# A nanobody on a UpxY family antiterminator

## The covered surface

The surface under this nanobody combined an exposed loop, a largely hydrophobic stretch of helix and an acidic side chain on a strand. It belonged to a UpxY family transcription antiterminator from unclassified Bacteroidales.

Target: MPLQLTDPSPEGLRWYALKVFYNRVVHVKALFEHEGIQTYVPVHTVEQLDTGRLVYVEKQLIPSLMFVRCEQKWLVDFKQRHNEDFMYYADPERKTPGPIRDEEMRSFILVTSAEAGRNVKYFGADAPEYHTGDRVRVIDGIYKGAEGYIKRIKKDRKLIVAVTGVAVVAVSYIHPEFLEKI

Starting nanobody: QVQLVESGGGLVQAGGSLRLSCAASGRTSILFVMGWFRQAPGKERESVAAINLITGSTHYADSVKGRFTISRDNSKNTVYLQMNSLKPEDTAVYYCAASTGPRLLLSERYVYWGQGTQVTVSS

Structure prediction before any mutation:
Amino acid sequence: MPLQLTDPSPEGLRWYALKVFYNRVVHVKALFEHEGIQTYVPVHTVEQLDTGRLVYVEKQLIPSLMFVRCEQKWLVDFKQRHNEDFMYYADPERKTPGPIRDEEMRSFILVTSAEAGRNVKYFGADAPEYHTGDRVRVIDGIYKGAEGYIKRIKKDRKLIVAVTGVAVVAVSYIHPEFLEKI
Amino acid sequence: QVQLVESGGGLVQAGGSLRLSCAASGRTSILFVMGWFRQAPGKERESVAAINLITGSTHYADSVKGRFTISRDNSKNTVYLQMNSLKPEDTAVYYCAASTGPRLLLSERYVYWGQGTQVTVSS
């Protein structure tokens, strides 16, 4: 999509993906937020027995993964000061942090944050090929505005939303009438 | 850290319109969601409308759908509530609120609150 047809990103700010060491996502999130950096950690709600009672807790949807929106040079410098806490996903051809396309990140946040229930399934780095499906935009419902690919996985048609090289999720139970081919 | 200042409240005749504004200042780069709540005398505070500043997703209370529109100014940290076809039942103090998380509906997640602006709709 041309930048003029969507909300433009502020000059110099991009989303970057991080792998956080030692299950320290809460700590690392706080470090970034103290510096005024926007973060995102995908979570889902799970049922958990607590002394024989059913309770609902939030757990990370994708282990060790978080996202930050910042200037690339700033992230490189910050990472050097926090070498033991996290690493960033690098550009495949460079050692620098790999910027995430704004539309990919927007769609990913939209689908992974939309509900406490479990219509969203995470695939690891070995996710199925998804580019063979039709490219679509969601025009109605709780995922309105998301873009992704329609692909059949087992018996079900799924909306696939991805951050390239980082994460792939599948969204179930999308009415065909809510989808517009693009 | 983050300060929210509402404006645009006042007295209006039923059927009229008002536009509320909420300006955020301070460390606004950490904000994920902004929204509007209202509280009428003797009633609990209720959600009116909310917008995710990253995705653009919106939510509206059933009582205001089709009449109220939440929007934002991309070049400023300001959100607006356009209130059309106002009814006496819309009379309340309207509060702007903001969250650092992505969820629109949970009032417990809103950590920054404005002082409120009175909206009065006369019959």

Residues were numbered sequentially along each chain, without an antibody scheme. All structures and binding outcomes here were computed predictions, not experimental measurements.

Initially, the binder's CDR1 followed the target loop through Gly36, Gln38 and Tyr40. CDR2 reached the target's helical Ile109 and Leu110, while CDR3 rested on Tyr40 and Ser113 and formed salt bridges with Glu58. Each mutant was built from, and compared with, the best design so far, called the reference.

## CDR2 and its neighbouring loops

The first mutant, with tryptophan in place of the binder's Ile54, ranked far lower. Isoleucine had packed against target Gln38. The indole instead reached Trp15, Arg69, Asp102 and Ile109, and binder Arg103 gained a hydrogen bond to the backbone of target Val43. These added contacts did not explain the decline.

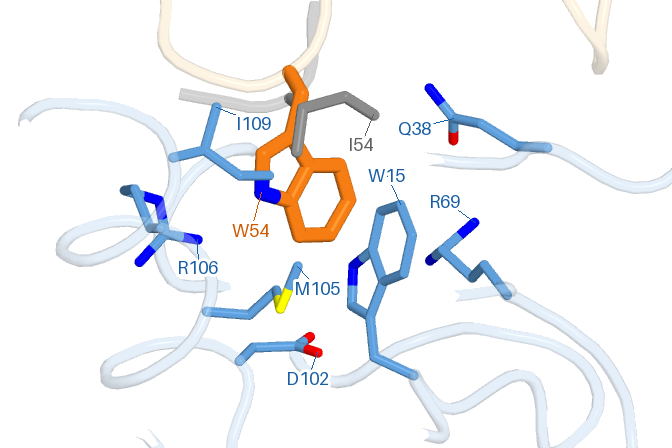
Tryptophan (orange) in place of Ile54 (gray), with target residues including Trp15, Gln38 and Ile109 in blue. Here and below, any dashes link polar atoms that lie close in one sampled model; the discussion ignores those that don't recur across predictions.

Next came leucine in place of Arg27 and glycine in place of both Ser29 and Pro102, a combination predicted to bind much worse. Arg27 and Ser29 had hydrogen-bonded to target backbone at Glu33, His34 and Gly36, and Pro102 had packed against Tyr40 and Ser113. No reliable placement emerged. Lost hydrogen bonds or looser loops could each have contributed.

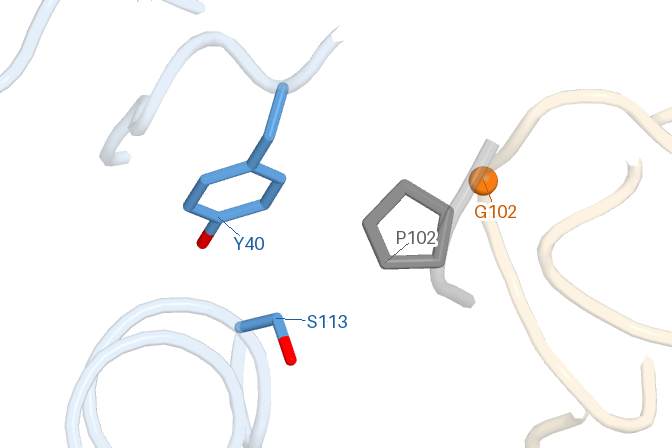
Glycine in place of Pro102, overlaid on the reference pose beside target Tyr40 and Ser113.

With glutamate in place of Thr55 and histidine in place of Pro102, the modelled interaction got much weaker. Threonine had sat against the target's Ile109 and Leu110, plausibly a poor setting for a charge. However, proline's packing was altered too, and the binder's position became uncertain.

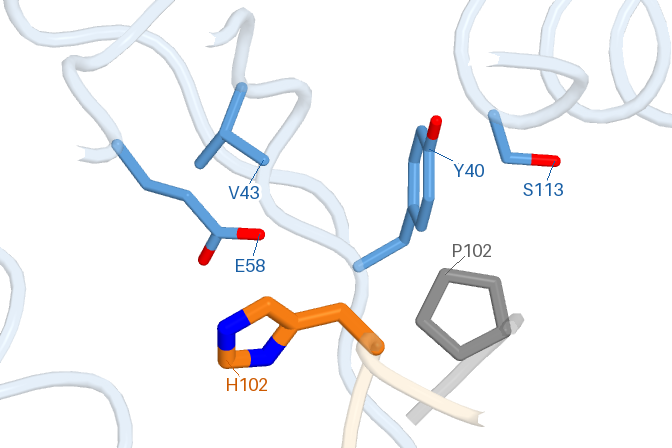
Histidine in place of Pro102, overlaid on the reference pose near target Tyr40, Ser113 and Glu58.

Aspartate in place of Thr55, on its own, was predicted to be very harmful. No dependable complex was found, but this mutant isolated the position. A carboxylate gives up water reluctantly, and the target's Ile109 and Leu110 probably offered little in return.

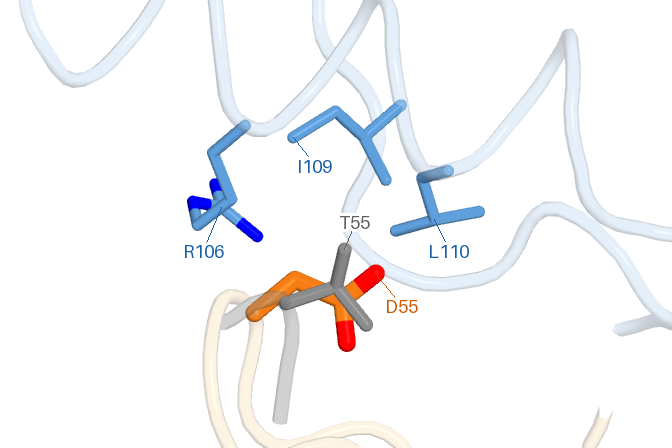
Aspartate in place of Thr55, overlaid on the reference pose near target Arg106, Ile109 and Leu110.

Histidine in place of Ser29, together with serine in place of Pro102, ranked far lower. The original residues had supplied a hydrogen bond to target Gly36 and a rigid ring against Tyr40. Without a trustworthy pose, the replacements' contacts remained unknown.

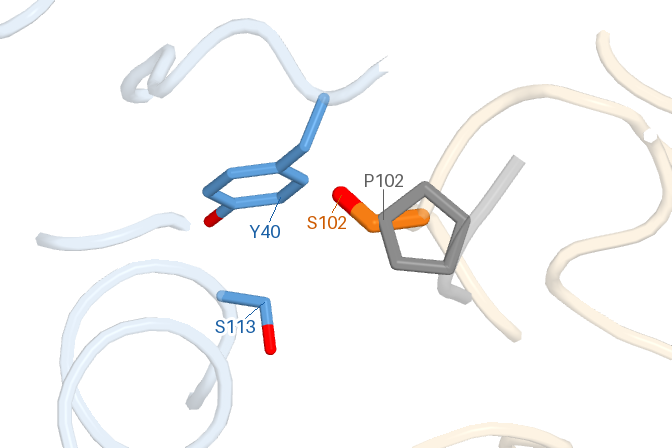
Serine in place of Pro102, beside target Tyr40 and Ser113.

Another mutant carried glutamate in place of Ile54, glycine in place of Ser57 and glutamine in place of Arg109, and was predicted to diminish binding sharply. Those binder residues had, respectively, packed on target Gln38, grazed Leu110 and paired with Glu58. The docking became uncertain, and the effects could not be separated.

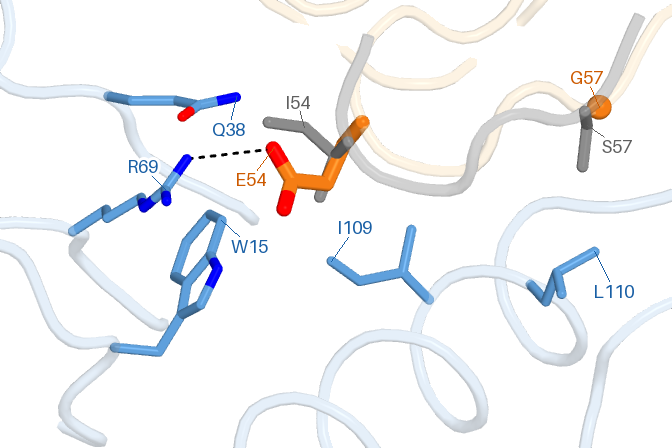
Glutamate in place of Ile54 and glycine in place of Ser57, near target Gln38, Ile109 and Leu110.

## CDR1 along the target loop

Histidine in place of Ser29, now alone, was predicted to bind better and became the reference. Histidine kept the hydrogen bond to target Gly36, and its ring added packing against Leu13. The pose shifted: binder Arg27 lost its hydrogen bond to His34, while Ile30 and Ile54 eased away from Gly36 and Gln38. By comparison, serine at 102 looked like the liability in the earlier pair.

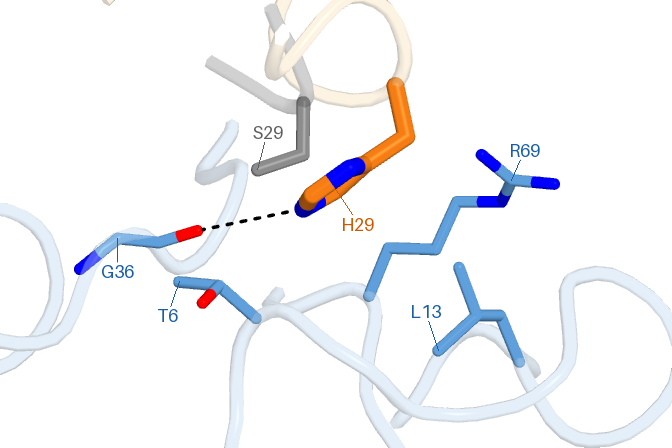
Histidine in place of Ser29, near target Leu13 and Gly36.

On that background, leucine in place of Phe32 and serine in place of Thr55 made the modelled interaction far weaker. Phenylalanine had lain against target Gln38, Tyr40 and Ile109, with threonine against Ile109 and Leu110. Both changes trimmed nonpolar surface, perhaps explaining why no convincing pose remained.

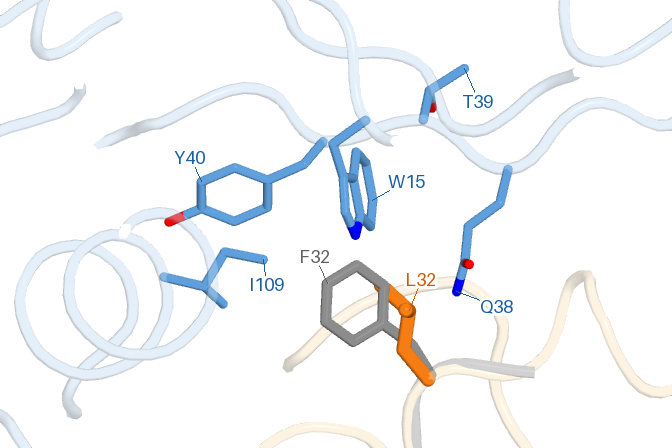
Leucine in place of Phe32, overlaid on the reference pose near target Gln38, Tyr40 and Ile109.

Histidine in place of Leu31, paired with leucine in place of Pro102, ranked much lower. Leu31 had bonded to target Gln38 through its backbone, which histidine could in principle also do. Proline's shape against Tyr40 may therefore have mattered more, although the placement was unresolved and neither change was isolated.

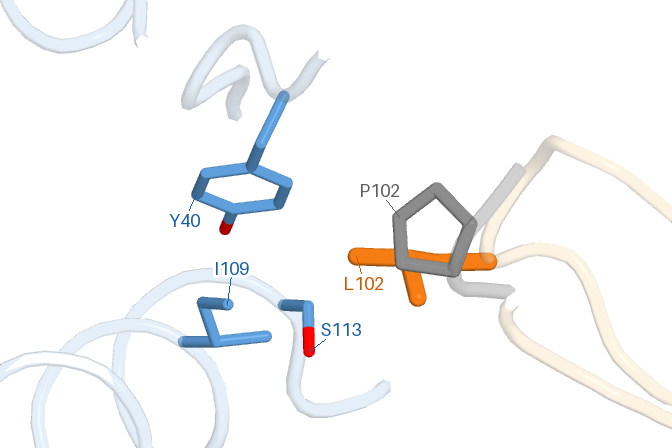
Leucine in place of Pro102, overlaid on the reference pose near target Tyr40, Ile109 and Ser113.

## Position 54, beside Gln38

Tryptophan in place of Ile54, tried on the His29 reference, was predicted to bind far worse. Isoleucine had only brushed target Gln38, Arg106 and Ile109, yet the larger ring yielded no credible complex. Light contact apparently did not imply room for bulk.

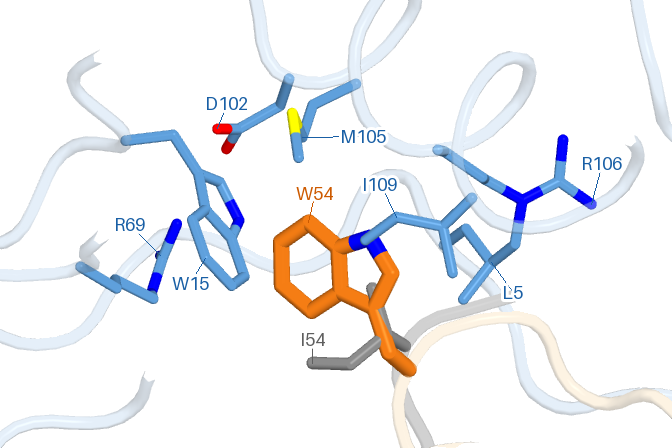
Tryptophan in place of Ile54, near target Trp15, Arg106 and Ile109.

Threonine in place of Ile54 was predicted to diminish binding. It packed against target Trp15 and hydrogen-bonded to Gln38, while binder Ile30 and Thr55 gained packing on Gly36 and Arg106. However, His29 lost its hydrogen bond to Gly36, and Leu31 its bond to Gln38. Those losses may have outweighed the gains.

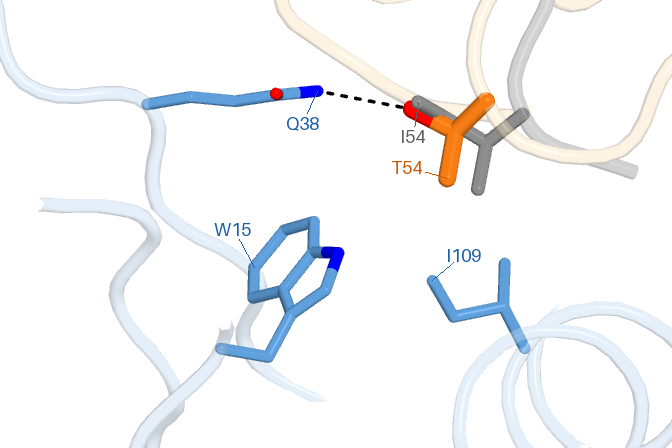
Threonine in place of Ile54, near target Trp15, Gln38 and Ile109.

## The rings of CDR1

For tyrosine in place of His29 with leucine in place of Phe32, the modelled interaction got much weaker. Histidine's contacts with target Leu13 and Gly36 and phenylalanine's packing on Tyr40 were both at stake, and no firm pose resulted. Leucine at 32 had now appeared in two poorly ranked mutants, though never alone.

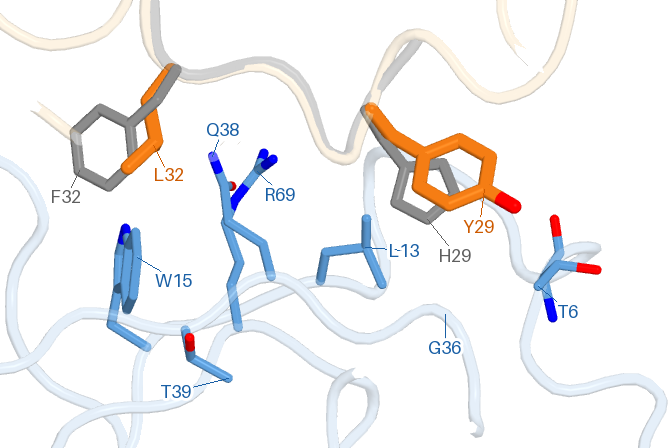
Tyrosine in place of His29 and leucine in place of Phe32, overlaid on the reference pose near target Leu13, Gly36 and Gln38.

Tyrosine in place of Phe32 was predicted to be severely harmful. A single added hydroxyl left the binder without a reliable placement. The space among target Gln38, Tyr40 and Ile109 seemingly required a close, nonpolar fit.

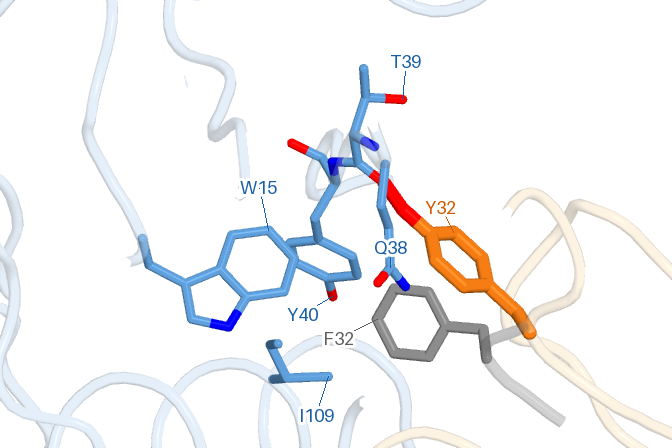
Tyrosine in place of Phe32, near target Gln38, Tyr40 and Ile109.

## The interface margins

Aspartate in place of Gly56 and alanine in place of Arg109 were together predicted to boost binding, and both were carried forward. Position 56 made no lasting target contact before or after, and alanine gave up arginine's salt bridge to target Glu58. The pose shifted, but the contacts did not account for the gain.

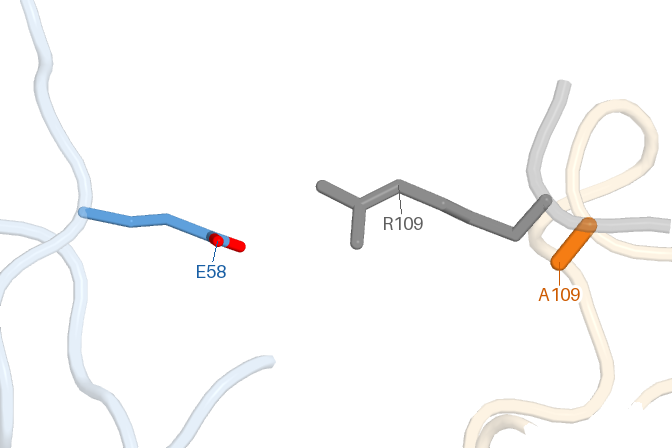
Alanine in place of the binder's Arg109, near target Glu58.

Leucine in place of Ile30, threonine in place of Ile54 and serine in place of Gly101 ranked higher as a set, and all were kept. Where Ile30 had skimmed the target loop, leucine packed against Gly36, Ile37 and Gln38. Thr54 touched the target only lightly, and position 101 still had no steady contact. Binder Phe32 gained packing on Trp15, while His29 left Leu13. Leucine's fit offered a plausible explanation, but no change could be credited individually.

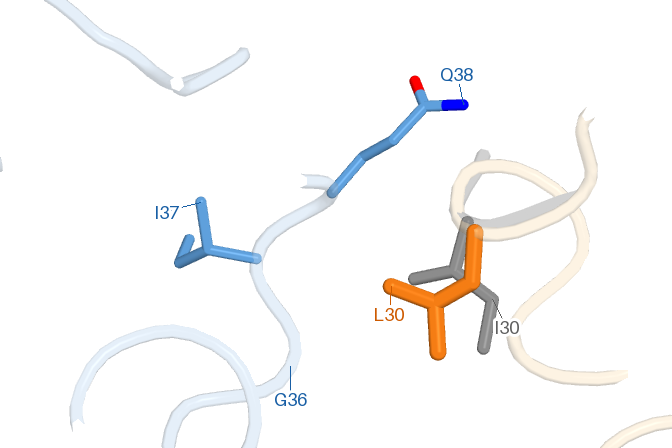
Leucine in place of Ile30, beside target Gly36, Ile37 and Gln38.

## The whole interface

That mutant was the best overall, ranking far above the start with a confidently predicted interface. It carried His29, Leu30, Thr54, Asp56, Ser101 and Ala109.

Final nanobody: QVQLVESGGGLVQAGGSLRLSCAASGRTHLLFVMGWFRQAPGKERESVAAINLTTDSTHYADSVKGRFTISRDNSKNTVYLQMNSLKPEDTAVYYCAASTSPRLLLSEAYVYWGQGTQVTVSS

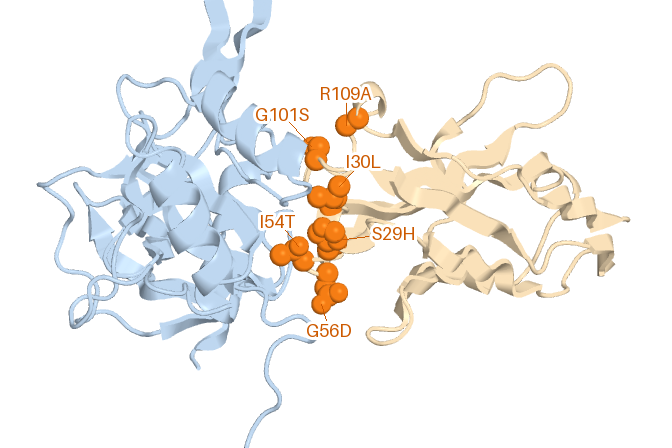
The final complex, with the target pale blue, the binder pale orange and the changed side chains as orange spheres.

Along the target's Gly36 to Gln38 loop, the predictions favored hydrogen bonds from binder His29 and the Leu31 backbone, with aliphatic packing from Leu30. Against the target's Tyr40 and neighbouring helix, they favored an unmodified phenyl ring at binder position 32, small, uncharged threonine at 55 and compact proline at 102. The binder's Arg103, never varied, supplied the remaining salt bridge to target Glu58 and packed on Ser113 and Ala116, while its Arg109 appeared dispensable.

The predictions argued against tryptophan at 54, an acid at 55, a hydroxyl on the ring at 32 and replacing Pro102, although that proline was only ever changed alongside other residues. Overall, they favored a close nonpolar fit on the target's helix, with the hydrogen bonds to its loop preserved.